Biochemist: The target is a DUF4440 domain-containing protein from Caenorhabditis.

Target sequence: MSKEEFQKIHDEMRALKTAGKHDEFAKKFAAKDAIFMGPLHDPCNAADAAKLAGSEKMAALVKSDFNVKIDDITQLGDVVIERCTITAKLPTGDKTGWSLAVWVKEGGAWKIRNSCTTFKAPIPQQ

Starting antibody Fv, with heavy (HC) and light (LC) chains each numbered sequentially: VH: EVQLVQSGAEVKKPGESLKISCKGSGYTFTNYLIGWVRQMPGKGLEWMGVINPEQSKTRYSPSFQGQVTISADKSISTAYLQWSSLKASDTAMYYCARSPETEEALLGIDGMDVWGKGTTVTVSS VL: QSVLTQPPSASGTPGQRVTISCSGSSSNIGNNYVYWYQQLPGTAPKLFIYRNNERPSGVPDRFSGSKSGTSASLAISGLRSEDEADYYCAASDTKRLILVFGTGTKVTVL

Structure prediction before any mutation:
Amino acid sequence: MSKEEFQKIHDEMRALKTAGKHDEFAKKFAAKDAIFMGPLHDPCNAADAAKLAGSEKMAALVKSDFNVKIDDITQLGDVVIERCTITAKLPTGDKTGWSLAVWVKEGGAWKIRNSCTTFKAPIPQQ
Amino acid sequence: EVQLVQSGAEVKKPGESLKISCKGSGYTFTNYLIGWVRQMPGKGLEWMGVINPEQSKTRYSPSFQGQVTISADKSISTAYLQWSSLKASDTAMYYCARSPETEEALLGIDGMDVWGKGTTVTVSS
Amino acid sequence: QSVLTQPPSASGTPGQRVTISCSGSSSNIGNNYVYWYQQLPGTAPKLFIYRNNERPSGVPDRFSGSKSGTSASLAISGLRSEDEADYYCAASDTKRLILVFGTGTKVTVL
């Protein structure tokens, strides 16, 4: 699987998120028993992740201008490990984050089995 | 010690310009947002806006958009609040305060943890 | 318009418990952390509660915060004369991407 192939997948994922089609996103790209981890929530399954993505709480972040850059892809048979840089343009400034995703093949399609996203935050200073 | 040191009291006439300052020390200045808060005599706190000093990006409360300019000079760890033409109604205490850049900042602007002592601005004929 | 609503005053006698309400909406209190500030006469506000219910070092444990739905509360147990001050809640508002303050509550010790 090339970076170009995964970039097309990311473009489709972004299109579904932008259109508010969070259930369709989960159905197409989440593996069975997938767990999504990130800031602002406990680890959750695909259905709860879709509900969270459509919530008022996440509205500002979902509306922000996201850029996802694939930094590395490692394929180990039917498993892909993917590392990305995420840039979110927020009213208070650009935020840089990273994601790690593990992809598996289900029914001939690549699906996210696990993902973790984090954003850089400074260590609190006293 | 983390401190925000504000410039001294100002007495001005309507129509004059003014720029007041807020200097941060004891921490990495560019890791925090600097907000400005107005308190008119006998009144409550009003959030005016905030600046990201690393990126010079500002966000204003709608009530203050176009009424003031917030800026920063990160090379001297200083934020500024500026009026091009003061009005008598600008008479107030002005506080600066820092807001941390936590994960909650992805959703909005965090509360302010350290405050300056304030700058009194009096505008009268 | 983009303010959190607090009662204008609250009072109690020394030793009593006083509570201060703060009412907002889903876009602010409902989805975001609530902060409380004490302002003694003639001084700058001081952070007393952050993340709904946590106290910075140096704030007495008789001050406590809570949040339910779109409302928050500050409680002062064992009221003392030095607690006489103005108290403000604050929260981010995710629709407007601003910070909003409450209208303020003057606490009087009788």

Structural biologist: Every structure and binding outcome here is computed, not measured.

Biochemist: Would HC A105F/L107R/I109V with LC N31G hurt the binder's predicted grip on the target?

Structural biologist: HC Ala105 grazes target Leu90 and Lys95, HC Leu107 rests against target Leu40 and Lys57, HC Ile109 meets target Thr92, and LC Asn31 meets target Lys57. Yes, predicted binding weakens greatly, so the starting design remains the incumbent. The candidate cannot be placed reliably. Arginine near a target lysine may be unfavorable, but no contacts are available to support that.

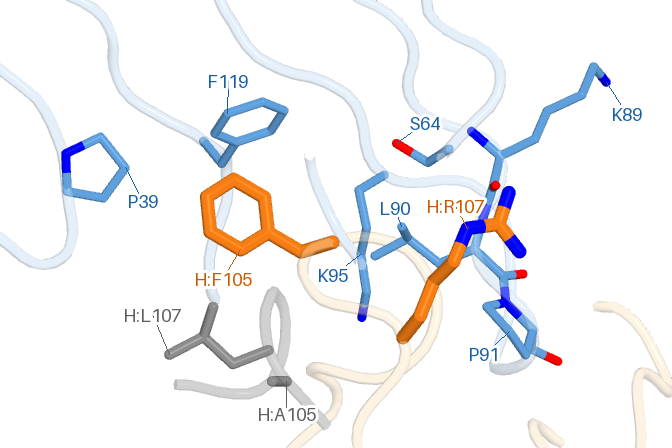
HC A105F/L107R overlaid on the earlier design's pose near target Pro39, Leu90, Lys95 and Phe119, with old side chains gray, new ones orange and target residues blue. Only one of the repeated predictions is pictured each time, with dashes for its possible hydrogen bonds; the discussion ignores those that don't recur across predictions.

Biochemist: Should HC L107V with LC E54K be considered a downgrade?

Structural biologist: HC Leu107, in CDR-H3, contacts target Leu40 and Lys57, while LC Glu54 has no stable partner. No, it is a predicted upgrade, and both changes carry forward. Valine keeps leucine's contacts and adds target Met58, suggesting that a compact hydrophobe suits this patch. LC Lys54 stays off the target, though an indirect contribution is possible. LC Lys95 also comes to rest against target Glu56.

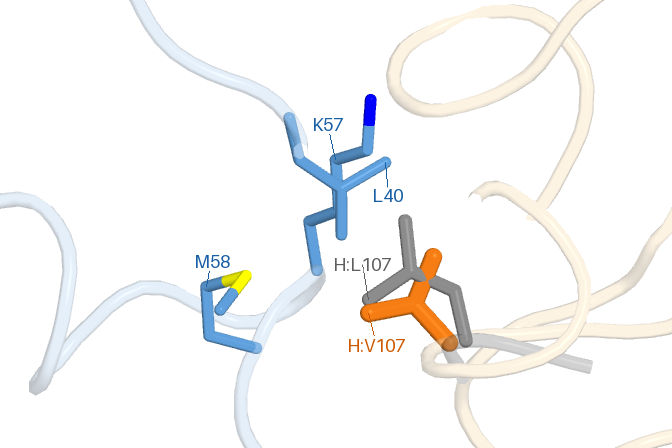
HC L107V beside target Leu40, Lys57 and Met58.

Biochemist: Before I order HC L33F/E101D/T102S with LC N31S, is it expected to hurt binding?

Structural biologist: HC Leu33 brushes target Thr92, HC Glu101 forms a salt bridge with target Lys95 and leans on Pro122, and HC Thr102 has no lasting contact. LC Asn31 hydrogen-bonds to target Glu56 and touches Lys57.

No, it is predicted to help, and this becomes the incumbent. HC Phe33 sits more fully against target Thr92, HC Asp101 preserves glutamate's contacts, and HC Ser102 grazes target Lys95. LC Ser31 retains only the Lys57 contact, while HC Ile109 and LC Lys95 lose their packing. A shorter acid may hold the bridge with less flexibility, but no single change can take the credit.

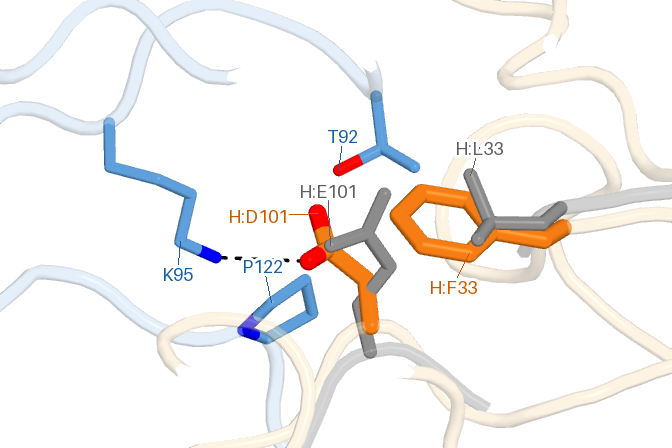
HC L33F/E101D with target Thr92, Lys95 and Pro122.

Biochemist: Does HC T28L/D101L reduce predicted affinity?

Structural biologist: HC Thr28, in CDR-H1, hydrogen-bonds to target Gln125 through its backbone and side chain, and HC Asp101 pairs with target Lys95. Yes, predicted affinity falls sharply, and the incumbent stays. HC Leu101 still meets target Pro122 but cannot form a salt bridge. HC Leu28 only skims Gln125, and HC Val2 and Tyr27 release the target's tail. Stripping polar partners from both sites probably explains the loss.

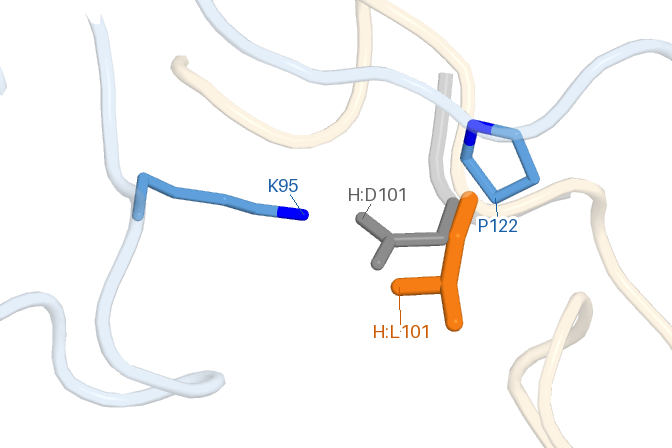
HC D101L near target Lys95 and Pro122.

Biochemist: Would HC A105L with LC S26L loosen the modelled grip?

Structural biologist: HC Ala105 lightly touches target Leu90 and Thr92, and LC Ser26, in CDR-L1, hydrogen-bonds to target Glu56. Yes, predicted binding weakens, so neither is kept. HC Leu105 finds no steady partner, and LC Leu26 merely lies against Glu56. That carboxylate probably prefers a hydroxyl to a hydrocarbon.

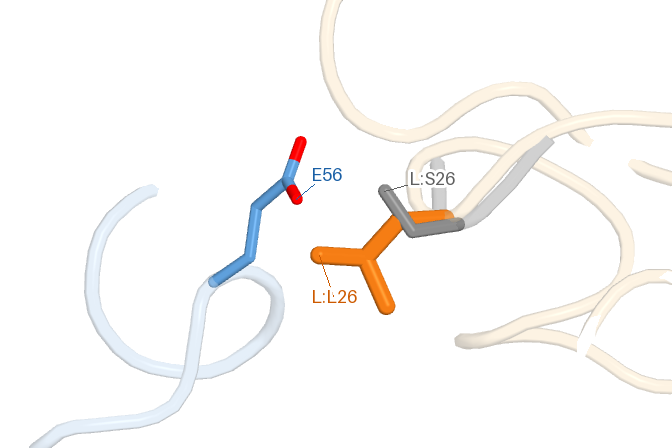
LC S26L next to target Glu56.

Biochemist: Is HC Q55R/E104L a step down from the incumbent?

Structural biologist: HC Gln55, in CDR-H2, lies along target Gly93 and Asp94 and hydrogen-bonds to the Asp94 backbone. HC Glu104 grazes target Leu40. Yes, a predicted downgrade, and we leave it behind. HC Arg55 touches only Gly93, forming no salt bridge with the nearby aspartate. HC Leu104 gains nothing, and HC Glu103 slips off target Pro39. The backbone bond may matter more here than complementary charge.

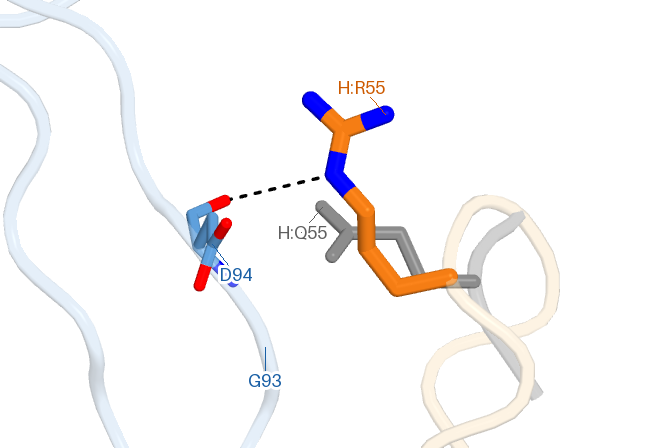
HC Q55R alongside target Gly93 and Asp94.

Biochemist: Before HC Q55N with LC S31G goes on the order sheet, should I expect it to hurt?

Structural biologist: HC Gln55 supplies that bond to target Asp94, and LC Ser31 rests on target Lys57. Yes, modelled binding suffers, and the incumbent holds. HC Asn55 only brushes target Thr92 and Gly93, LC Gly31 makes scant contact with Lys57, and HC Leu106 leaves target Leu40. Asparagine keeps the amide but is shorter, so glutamine's reach may be important, though the glycine could share the blame.

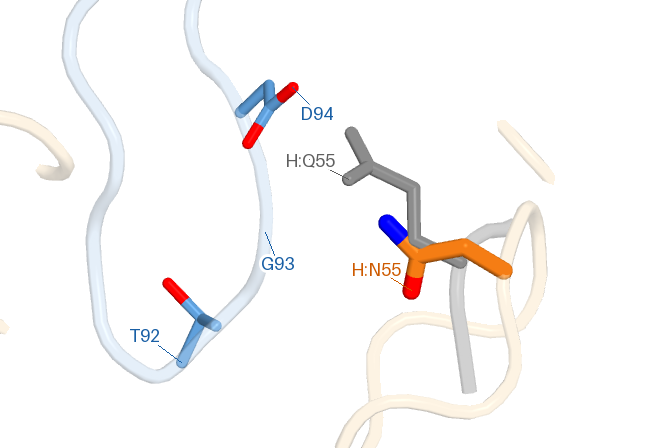
HC Q55N with target Thr92, Gly93 and Asp94.

Biochemist: Does HC D101Y with LC S31G lower the computed affinity?

Structural biologist: HC Asp101 engages target Lys95 and Pro122, and LC Ser31 touches target Lys57. Yes, computed affinity seems to drop, so both are set aside. HC Tyr101 packs against Lys95 and Pro122 and hydrogen-bonds to the target's Asp94 backbone, while LC Gly31 again loses most of its contact. The aromatic's gains apparently fail to cover the missing charge pair and serine side chain.

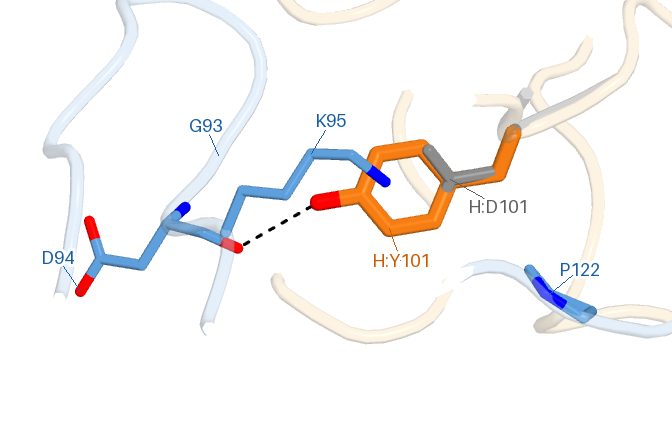
HC D101Y among target Gly93, Asp94, Lys95 and Pro122.

Biochemist: Would HC D101E with LC T94D weaken the predicted hold?

Structural biologist: HC Asp101 bridges to target Lys95, and LC Thr94, in CDR-L3, sits against target Lys57. Yes, predicted binding is weaker, and the incumbent stands. HC Glu101 preserves the bridge, but LC Asp94 ends up beside target Glu56, where like charges plausibly repel. HC Tyr27 and Thr28 also lose target Gln125, so repulsion may be only part of it.

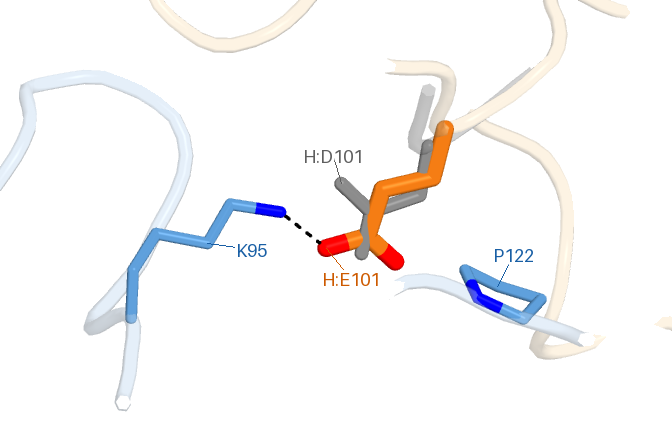
HC D101E near target Lys95 and Pro122.

Biochemist: Should we count HC V50I with LC T94S as a downgrade?

Structural biologist: HC Val50, in CDR-H2, has no consistent contact, and LC Thr94 meets target Lys57. No, a predicted upgrade, and it becomes the incumbent. HC Ile50 just reaches target Thr92, LC Ser94 skims target Glu56 and Lys57, and HC Val107 picks up target Met58 again. However, HC Thr28 loses its side-chain bond, HC Phe33 loosens from Thr92, and HC Leu106 leaves target Leu40. The contacts do not clearly explain the gain.

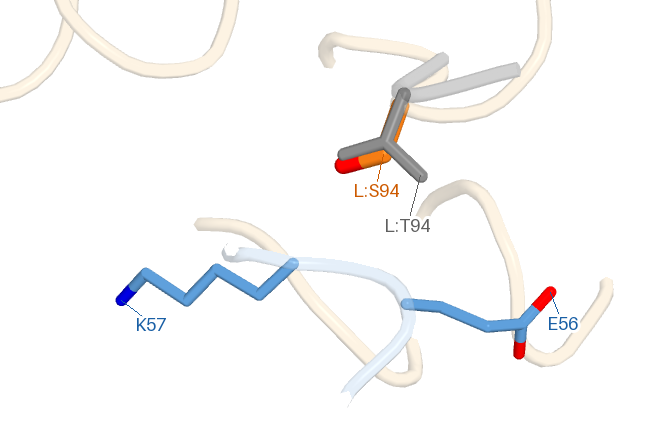
LC T94S beside target Glu56 and Lys57.

Biochemist: Before I order HC L106F with LC S31R, do the predictions say it hurts?

Structural biologist: HC Leu106 nestles against target Pro39, Lys95 and Phe119, and LC Ser31 against target Lys57. Yes, predicted binding suffers badly, so neither carries forward. HC Phe106 trades Pro39 for target Leu90, while HC Glu103 loses target Leu40 and HC Val107 loses target Met58. New salt bridges, from LC Arg31 to target Glu56 and HC Lys57 to target Asp94, do not compensate. The added bulk may displace CDR-H3 from its hydrophobic seat.

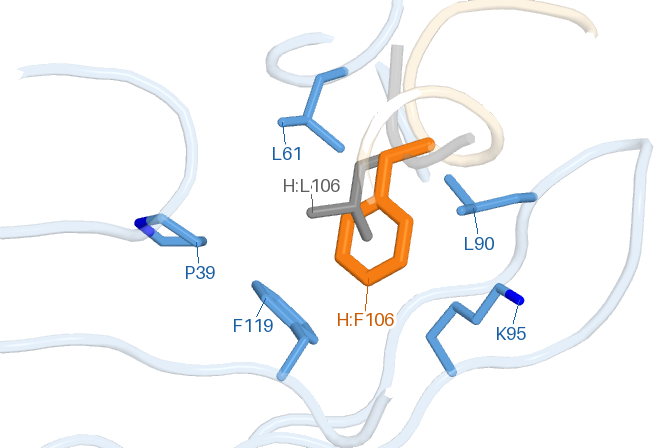
HC L106F amid target Pro39, Leu61, Leu90, Lys95 and Phe119.

Biochemist: Does HC T28I/D101W cut the expected affinity?

Structural biologist: The HC Thr28 backbone bonds to target Gln125, and HC Asp101 contacts target Lys95 and Pro122. Yes, expected affinity decreases, and we keep the incumbent. HC Trp101 lies against Lys95, and both it and HC Ser102 make backbone hydrogen bonds to that lysine, but the salt bridge is gone. HC Ile28, Val2, Tyr32 and Arg98 all lose their contacts with the target's tail. Those losses probably outweigh the gains.

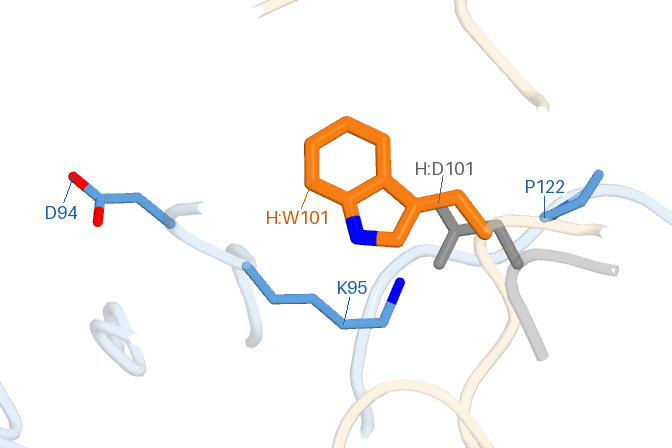
HC D101W by target Asp94, Lys95 and Pro122.

Biochemist: Would LC S27T/L97Y hurt the modelled grip?

Structural biologist: LC Ser27 grazes target Glu56, and LC Leu97 covers target Ala60 and Pro91. No, predicted binding holds about steady, so the incumbent stays. LC Thr27 behaves like serine. LC Tyr97 keeps leucine's partners and adds target Thr92, while HC Phe33 and Lys57 gain packing on the same loop. There seems to be room for a ring, without clear benefit.

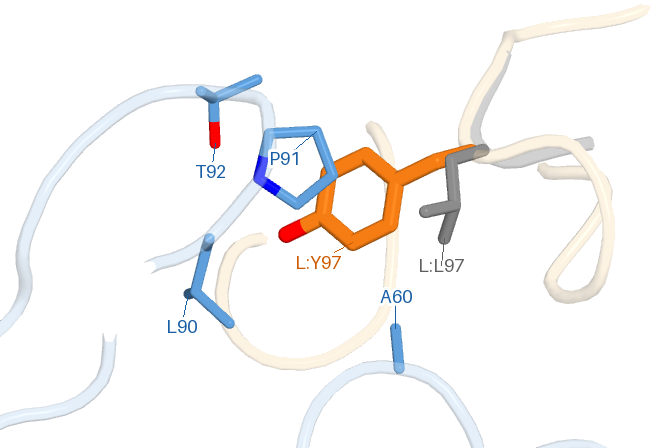
LC L97Y with target Ala60, Leu90, Pro91 and Thr92.

Biochemist: Is HC F33N/N52Y with LC S26N/S31Y a downgrade?

Structural biologist: HC Phe33 brushes target Thr92, whose backbone hydrogen-bonds to HC Asn52. LC Ser26 bonds to target Glu56, and LC Ser31 touches target Lys57. Yes, a large predicted downgrade, and it is dropped. HC Asn33 and LC Asn26 have no stable partners, and HC Tyr52 only packs against Thr92. LC Tyr31 contacts Glu56 and Lys57, with a backbone bond to the latter, and the HC Ala105 backbone bonds to Thr92. Yet HC Val2, Tyr27 and Thr28 release the tail. Losing the original polar anchors is a likely cause.

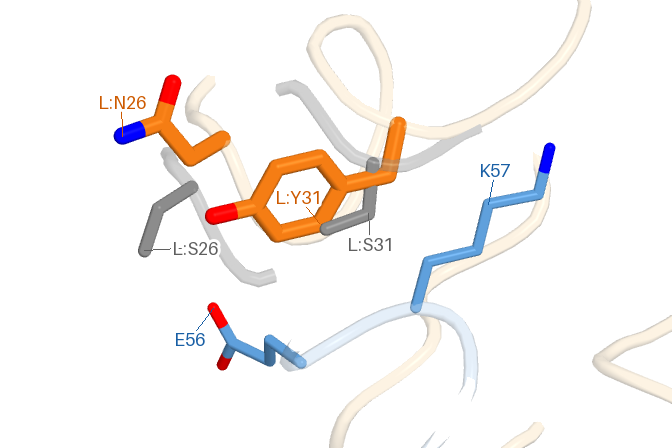
LC S26N/S31Y near target Glu56 and Lys57.

Biochemist: Which design comes out best?

Structural biologist: The one carrying HC L33F/V50I/E101D/T102S/L107V and LC N31S/E54K/T94S. Its predicted binding is far better than the start's, with a confidently modelled interface.

Final sequence: VH: EVQLVQSGAEVKKPGESLKISCKGSGYTFTNYFIGWVRQMPGKGLEWMGIINPEQSKTRYSPSFQGQVTISADKSISTAYLQWSSLKASDTAMYYCARSPDSEEALVGIDGMDVWGKGTTVTVSS VL: QSVLTQPPSASGTPGQRVTISCSGSSSNIGSNYVYWYQQLPGTAPKLFIYRNNKRPSGVPDRFSGSKSGTSASLAISGLRSEDEADYYCAASDSKRLILVFGTGTKVTVL

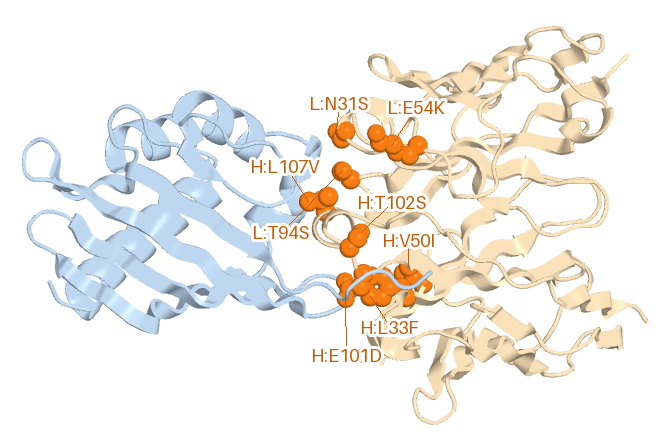
The whole final complex, with the target pale blue, the binder pale orange and side chains that differ from the start as orange spheres.

Biochemist: What does this target want from a binder?

Structural biologist: Changes came in groups, so preferences at single positions are inferences. In CDR-H3, the predictions favor an acid at HC 101 facing target Lys95, with aspartate in the best design. They also favor modest aliphatic side chains: HC Leu106 against target Pro39 and Phe119, and HC Val107 against target Leu40, Lys57, Met58 and Leu61. HC Glu103 adds a bond to the Leu40 backbone.

Around that core, they favor the amides of HC Asn52 and Gln55 bonding to the target backbone at Thr92 and Asp94. HC Thr28, Asn31, Tyr32 and Arg98 hydrogen-bond to target Gln125, with HC Val2 and Tyr27 packing along the tail. Small hydroxyl side chains at LC 26, 31 and 94 suit target Glu56 and Lys57, while LC 97 accepts leucine or tyrosine over target Pro91.

The predictions argue against hydrophobic replacements at HC 28 and 101, extra bulk at HC 105 to 107, glycine or large residues at LC 31, and an acid beside target Glu56. They favor keeping the existing anchors over trading them for new contacts.